# Fitting a minibinder to a DinB-like domain

A phenylalanine on one of the target's helices lies at the heart of this site, with side chains from several binder helices gathered around it. The target is a DinB-like domain-containing protein from the Terrabacteria group, possibly just one domain of it, and the binder is an 88-residue helical miniprotein. Nothing here is measured: all structures and binding effects are computed predictions.

Target sequence: MPINQVFAKAFARNLWIIEAQTAGLTHQDSLVQVPGMNCLNWVLGHLADYRDQVLTMLGETPALGEEGARYQRDSDPVPGDGPGVVSLERLLAVLKEGQVRISAALSALSDEALGAEETVNDRRLTLEDRLHFAYFHDTYHTGQTELLRAVAGKTDKVI

Starting binder: NEESFEEFLDQLDYAIFFLARELGKANLQGRDPRLLASPDDNSPVSQVFRIMERFFDSGDFTAEAMKSAFARAYDVLERNRDEFRDFQ

Computed backbone of the complex, before any changes:
């Protein structure tokens, strides 16, 4: 399978995992606090905000858009409902819509486009290099959802 | 080849989910997660965290460097799979 199609399936699999791990959870469940780490709401908002960077790398418009500012790297934890906090339902809807556009854009991506270079922090990286890192970021935050489901009192194995 | 690339992503997923789980466990236990990479700890968990720490400290985020780091992490996990069976 070509690399661009493998990435499309990989991001889609992460969303499938997120949907399974959030099944039956309420917005309030997404706000349950764990000392030393961000709650599920922040994790999903942050993942969605980074997926907007994936869309932008691919020449597409953001899905979460300006709401992502609350969830950017180094933003404050989400201690509860408040200014800029996005509902769990809306975060999941944004991820679902964004995935359709990510999959379409990746499927149309040429090998030439994958090899396009850019300077990132004084290093020459290809689009493929940047997609690998974006997938690592996406997968790490996807992996956090299992514990964050469990702390909301849902200990059933859904994966 | 392309089959190798799909295998790499499967190894990456397994290793990354392992990292996310172990960091979360450390936080729930009130442990400092930076100590998971201690050079004096020869456990499979610490070996994986040291591999990942070296990768991130290298600043080399090419696809090749990432593939190498995660393949090594996966190999540690696979050699010790009986200890990590609950991740299945």
């Amino acid at each position: 399978m070509p690399i661009n199609q493998v990435f499309a399936k990989a991001f889609a699999r992460n969303l499938w995992i997120i949907e399974a791990q959030t099944a039956g959870l309420t917005h309030q469940d997404s706000l349950v606090q764990v000392p030393g780490m961000n709650c599920l709401n922040w994790v999903l908002g942050h993942l969605a905000d980074y997926r907007d960077q994936v869309l932008t790398m691919l020449g597409e418009t953001p899905a979460l858009g300006e709401e992502g500012a609350r969830y950017q790297r180094d933003s404050d934890p989400v201690p509860g409902d408040g200014p800029g906090v996005v509902s769990l339902e809306r975060l999941l809807a944004v991820l679902k819509e964004g995935q359709v556009r990510i999959s379409a854009a990746l499927s149309a991506l040429s090998d030439e486009a994958l090899g396009a270079e850019e300077t990132v922090n004084d290093r020459r990286l290809t689009l493929e290099d940047r997609l690998h890192f974006a997938y690592f970021h996406d997968t790490y935050h996807t992996g956090q959802t299992e514990l964050l489901r469990a702390v909301a009192g849902k200990t059933d194995k859904v994966i | 080849n392309e089959e190798s690339f799909e295998e790499f992503l499967d190894q990456l997923d397994y290793a990354i989910f392992f990292l996310a789980r172990e960091l979360g466990k450390a936080n729930l236990q009130g442990r400092d997660p930076r100590l998971l990479a201690s050079p004096d700890d020869n456990s499979p968990v610490s070996q994986v965290f040291r591999i990942m720490e070296r990768f991130f400290d290298s600043g080399d985020f090419t696809a090749e460097a990432m593939k190498s780091a995660f393949a090594r992490a996966y190999d540690v996990l696979e050699r010790n799979r009986d200890e990590f069976r609950d991740f299945q």

The binder's helix 1 runs across the site, while helices 3 and 4 close in on that central residue, the target's Phe136. All mutations are in the binder. Each mutant is built from, and compared with, the best design so far, called the working design.

## The aromatic patch and its rim

The first mutant is L23H/M66Q. Binder Leu23 rests on target Tyr140, and binder Met66 lies against target His132, Phe133 and Phe136. The modelled interface improves greatly, and this becomes the working design. His23 keeps the packing on Tyr140 and adds a hydrogen bond to it. Gln66 leaves Phe136 but hydrogen-bonds to the target backbone at Asp129 and Phe133. Both side chains seem to suit spots where polar groups border aromatic rings, though their contributions cannot be separated.

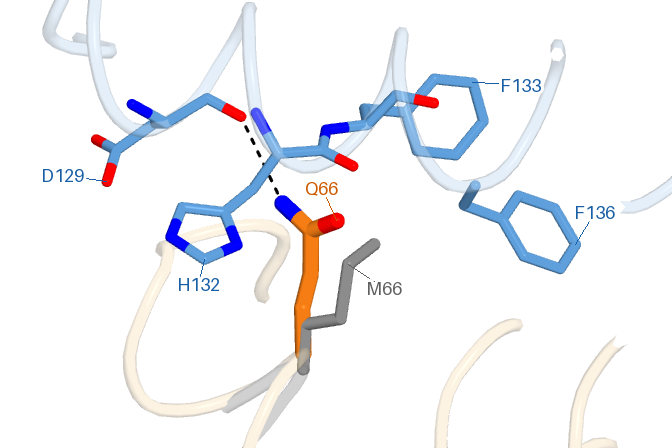
M66Q with target Asp129, His132, Phe133 and Phe136, showing the old side chain in gray, the new one in orange and the target's residues in blue. In every panel, a dashed line is a polar contact in that particular model; the text goes by what most predictions agree on, which may be fewer bonds.

D10S/I16F/F17V alters the middle of helix 1. Asp10 only grazes target Arg13, Ile16 sits on target Tyr135, Phe136, Thr139 and Tyr140, and Phe17 covers target Ile17, Thr139, Thr142 and Gly143. The modelled interface deteriorates sharply, and the binder cannot be placed reliably. Crowding at 16 and lost coverage at 17 are both plausible causes.

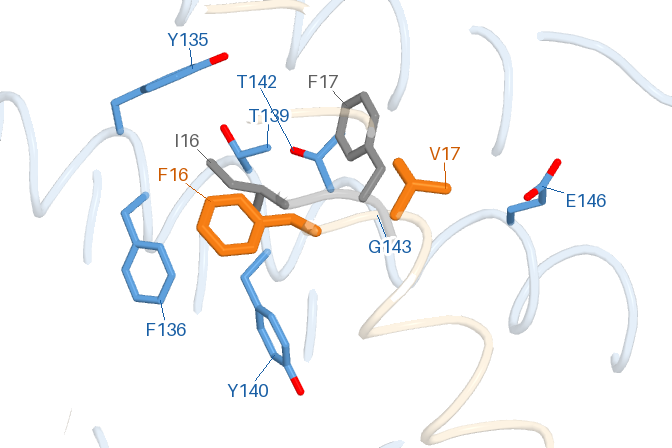
I16F and F17V beside target Tyr135, Phe136, Thr139, Tyr140, Thr142 and Gly143.

Further along the helix, N27Y replaces an asparagine that touches Met37 in a target loop. The modelled interface is essentially unchanged, so the working design stands. The tyrosine reaches target Gly36 as well as Met37, but extra contact at this edge apparently adds little.

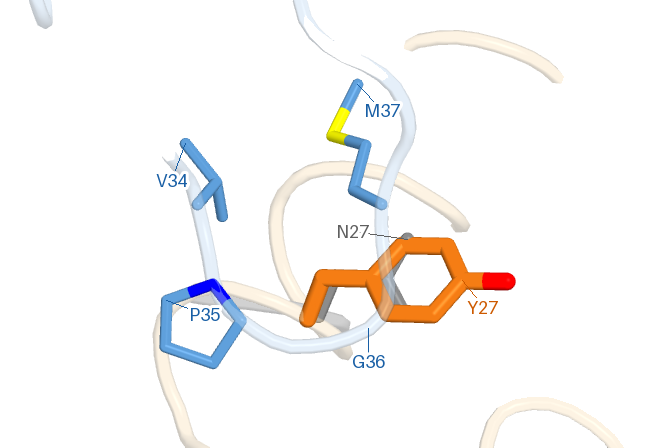
N27Y next to the target loop from Val34 to Met37.

I16A shortens the isoleucine lying on target Tyr135, Phe136, Thr139 and Tyr140. Here the modelled interface improves, and the mutation is carried forward. Ala16 touches only Phe136 and Thr139, while the binder's N-terminal end gains contacts with target Pro2, Val6 and Phe7. A methyl group may let the helix settle better than a branched side chain does.

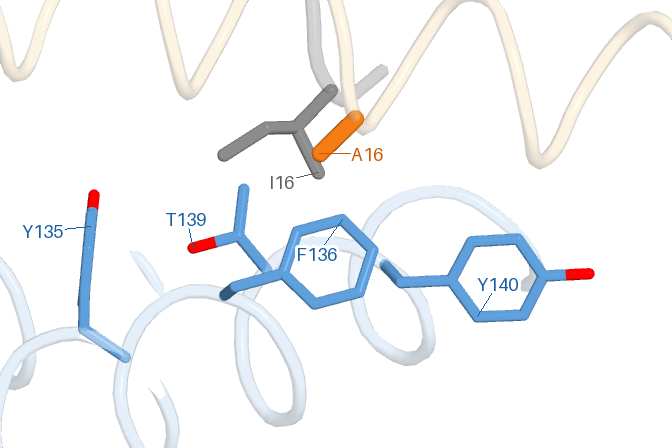
I16A facing target Tyr135, Phe136, Thr139 and Tyr140.

D10L/A16G changes Asp10, which now has no lasting target contact, and removes the methyl group resting on target Phe136 and Thr139. The modelled interface deteriorates, and the mutant is dropped. Leu10 finds no partner, and Gly16 only skims the surface. Glycine's lost packing and poor helix propensity are the likelier explanation, although an exposed leucine could contribute.

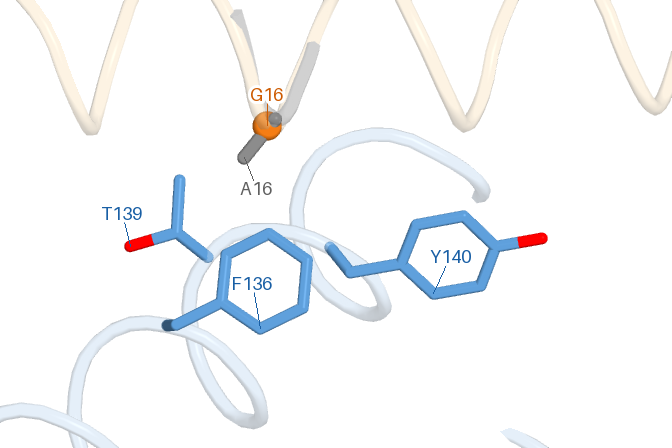
A16G with target Phe136, Thr139 and Tyr140.

In D10Y/A20F/D60E, Asp10 again starts without a partner, Ala20 nestles against target Tyr140, Gly143 and Gln144, and Asp60 brushes target Arg123. The result is a severe deterioration of the modelled interface, with no dependable placement of the binder. A phenyl ring probably cannot fit where alanine approaches a target glycine so closely, but A20F is not tested alone.

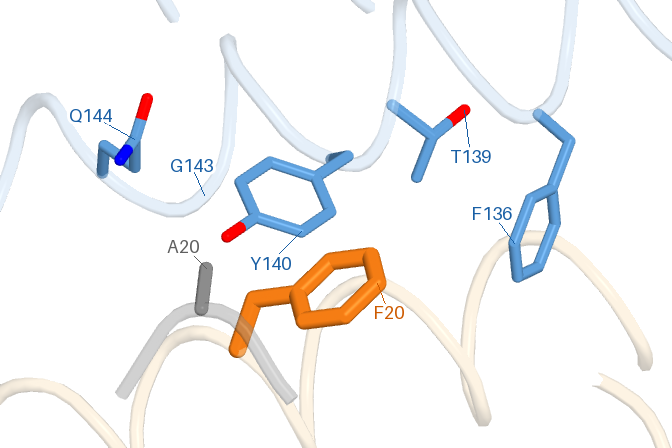
A20F among target Phe136, Thr139, Tyr140, Gly143 and Gln144.

## Around the target's His132

A63V enlarges a helix 4 alanine that touches target His132 and hydrogen-bonds through its backbone to target Asp129. The modelled interface holds about level, and the mutation is set aside. Val63 keeps both interactions and reaches target Glu128, while a few contacts fade elsewhere. A backbone bond needs no particular side chain, which may explain the tolerance.

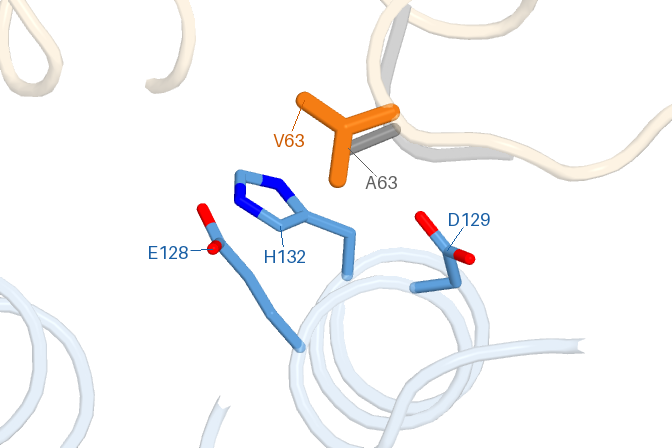
A63V near target Glu128, Asp129 and His132.

F5E/F17L/F56Y replaces three phenylalanines. Phe5 contacts target Ile3, Val6, Phe7 and His132, Phe17 spans target Ile17, Thr139, Thr142 and Gly143, and Phe56 meets target Phe133 and Phe136. The modelled interface deteriorates badly. Glu5 keeps Ile3 and hydrogen-bonds to His132, but brings its negative charge near target Glu128. Leu17 retains only Thr139, and Tyr56 has no stable contact. Repulsion and lost packing could each be responsible.

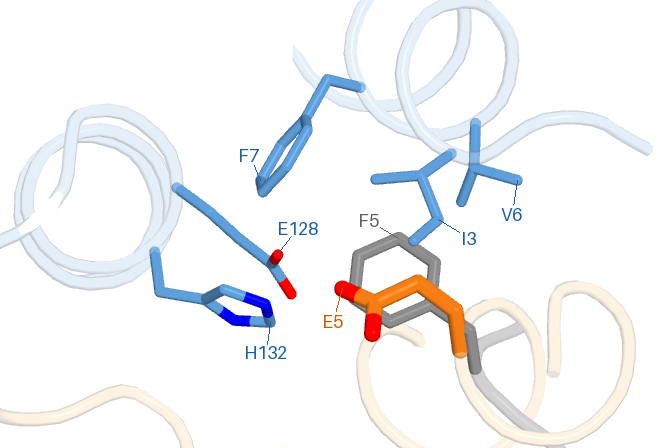
F5E with target Ile3, Val6, Phe7, Glu128 and His132.

## Along the target helix from Tyr135 to Glu146

D13G removes a side chain that hydrogen-bonds to target Tyr135 and packs against it and Thr139. This single mutation makes the modelled interface deteriorate greatly. Gly13 hardly reaches either residue, and binder Leu12 also slips off Thr139. Glycine probably leaves a gap and loosens the helix in the middle of its binding face.

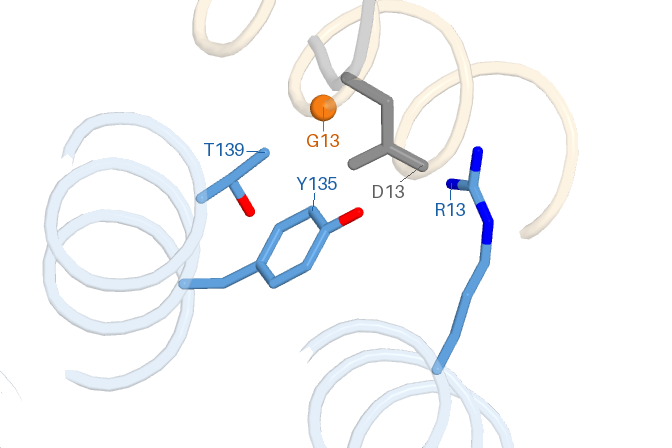
D13G beside target Arg13, Tyr135 and Thr139.

R21K exchanges one positive residue for another at the salt bridge with target Glu146. The modelled interface deteriorates steeply. Lys21 still forms the bridge, although binder His23 loses its packing on target Tyr140. Arginine's longer reach and flat guanidinium group may hold the helix in a better position, but the contacts do not fully explain so large an effect.

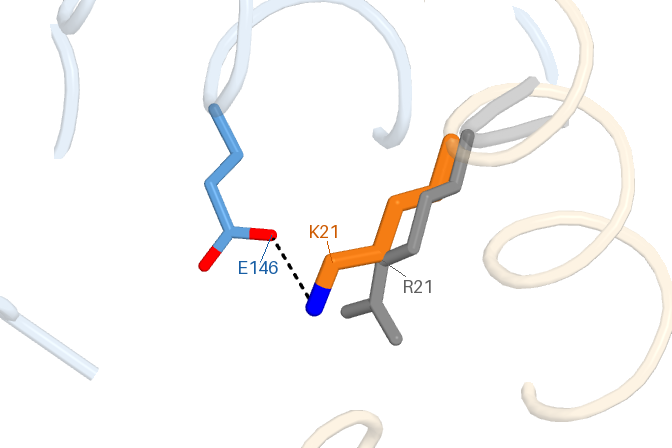
R21K opposite target Glu146.

E6R/F17Y/Q66K alters Glu6, which touches target Val6, Phe17, which lies over the patch around target Gly143, and Gln66, which bonds to the target backbone at Asp129 and Phe133. A large deterioration of the modelled interface follows, leaving the binder's position uncertain. Tyrosine's hydroxyl may lack room, or lysine may be a poor substitute for an amide that can both donate and accept hydrogen bonds. Arg6 cannot be ruled out either.

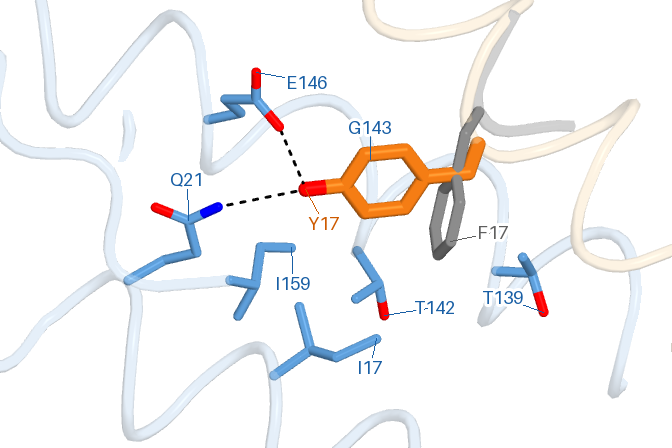
F17Y with nearby target residues including Ile17, Thr139, Thr142, Gly143 and Glu146.

A16L lengthens the alanine on target Phe136 and Thr139. The modelled interface deteriorates markedly. Leu16 adds contact with target Tyr140, but binder Leu19 and His23 lose their packing on that ring, and Leu19 also leaves Phe136. The larger side chain seems to prop the helix away from the target, consistent with alanine's advantage over isoleucine.

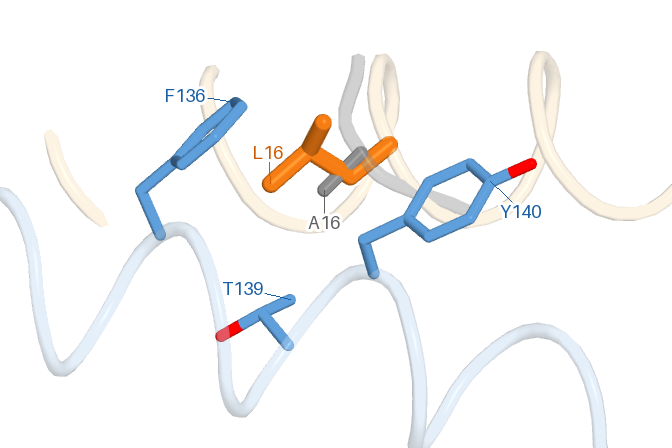
A16L against target Phe136, Thr139 and Tyr140.

## The target's N-terminal segment and the flanks of the site

E6W/L12F/A63L adds bulk to Glu6, on target Val6, to Leu12, on target Tyr135, Phe136 and Thr139, and to Ala63, beside target Asp129 and His132. The modelled interface deteriorates heavily. Trp6 touches target Arg13 instead of Val6, Phe12 loses Thr139, and Leu63 keeps the backbone bond while reaching target Glu128. Contacts with target Pro2 and Phe7 also vanish, suggesting that the combined bulk displaces the start of helix 1.

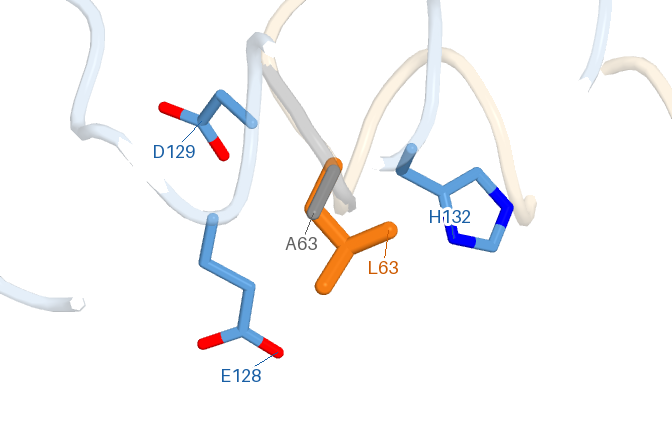
A63L beside target Glu128, Asp129 and His132.

F5L/K25R/F61H changes Phe5, set among target Ile3, Val6, Phe7 and His132, and two residues with only glancing contacts: Lys25 near target Leu147, and Phe61 near target Leu125 and Asp129. Deterioration of the modelled interface is severe, and no trustworthy arrangement of the complex emerges. With no contacts to inspect, the cause remains unclear.

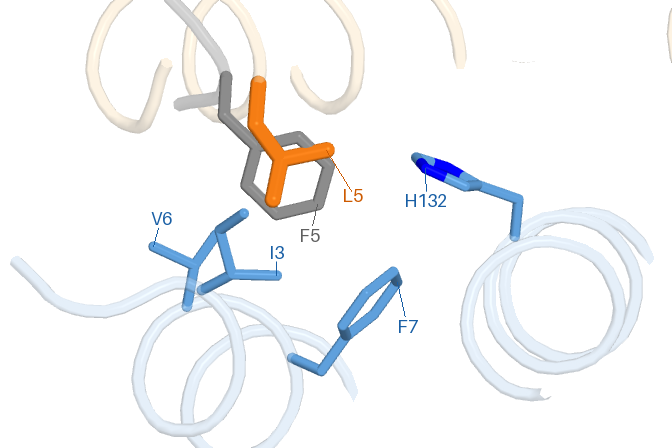
F5L with target Ile3, Val6, Phe7 and His132.

F5N/N27Y/A63V replaces the same Phe5, together with Asn27, on target Gly36 and Met37, and Ala63, at target Asp129 and His132. The modelled interface improves, and all three mutations enter the working design. Tyr27 and Val63 keep their predecessors' contacts. Asn5 stays on Ile3 and hydrogen-bonds to the backbone of target Met1, as binder Glu6 now does too. Since N27Y and A63V each made little difference earlier, these bonds are a plausible source of the gain, though F5N is never tested alone.

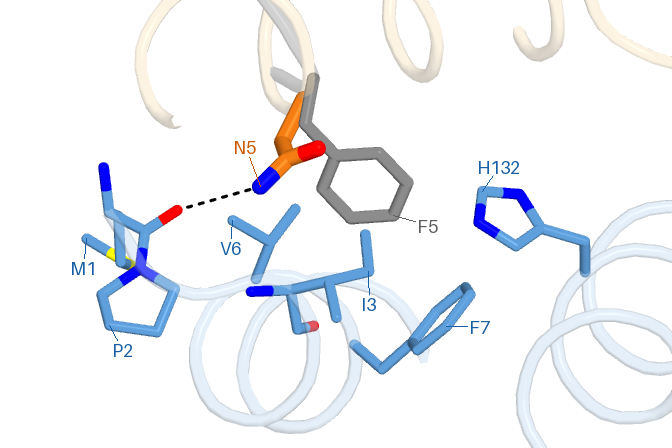
F5N beside target Met1, Pro2, Ile3, Val6, Phe7 and His132.

In D13R/R34A/Q88L, binder Asp13 starts with a salt bridge to target Arg13 and a hydrogen bond to target Tyr135, whereas binder Arg34 and Gln88 have no persistent contacts. The modelled interface barely changes, and the working design is retained. The new arginine loses both polar interactions and lies near the like charge of target Arg13, but it packs on target Thr139. Ala34 and Leu88 stay clear of the target. Set beside D13G, this suggests that having a helix-compatible side chain at 13 matters more than its charge.

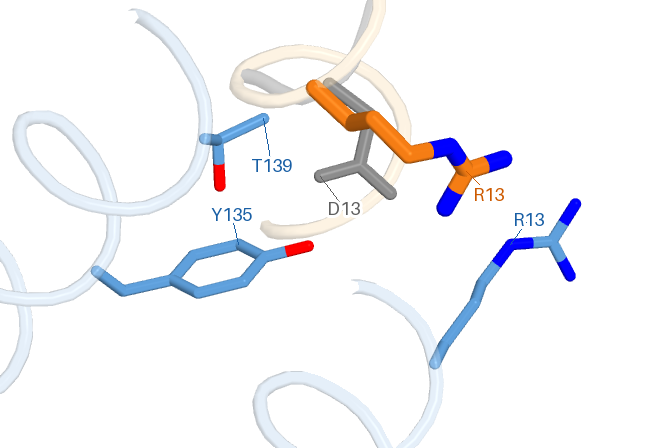
D13R with target Arg13, Tyr135 and Thr139.

F84V/R85E changes two helix 4 residues that make no lasting contact with the target. The modelled interface stays much the same, and the mutations are not kept. Neither replacement reaches the target, which probably explains the indifference. A salt bridge appears between binder Asp60 and target Arg123, without evident benefit.

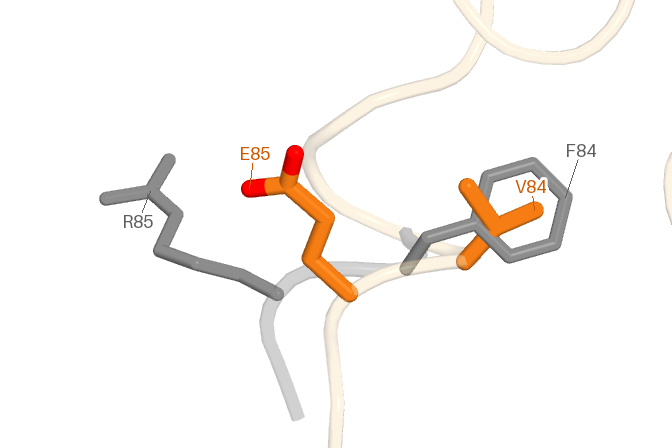
F84V and R85E, with no target residue close enough to be drawn.

## What the target wants from a binder

The best design overall carries F5N/I16A/L23H/N27Y/A63V/M66Q. Its interface is confidently predicted and greatly improved over that of the starting binder.

Final binder: NEESNEEFLDQLDYAAFFLAREHGKAYLQGRDPRLLASPDDNSPVSQVFRIMERFFDSGDFTVEAQKSAFARAYDVLERNRDEFRDFQ

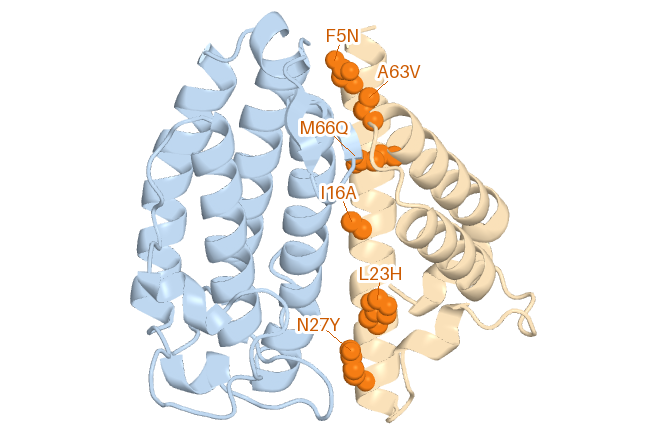
The whole final complex, with the target in pale blue, the binder in pale orange and side chains that differ from the start as orange spheres.

The predictions favor a helix lying close against the target from Tyr135 to Glu146. The clearest preferences are alanine at binder position 16, a residue other than glycine at 13, and arginine rather than lysine at 21, facing target Glu146. Alanine at 20 and phenylalanine at 17 also appear worth keeping, though they were changed only alongside other residues. Binder Leu12, Leu19, Phe56 and Phe70 supply the hydrophobic cover around target Phe136.

Around this core, the predictions favor neutral hydrogen-bonding side chains, each introduced as part of a combination: His23 for target Tyr140, Gln66 for the target backbone at Asp129 and Phe133, and Asn5 for the target's N-terminus. Binder positions 27 and 63 tolerate some variation, as do 34, 84, 85 and 88 away from the interface.

The changes to avoid are glycine in the middle of helix 1, extra bulk at 16 and probably 20, and possibly a negative charge at 5, near target Glu128. In these models, a larger side chain can gain a contact of its own while costing its neighbours theirs.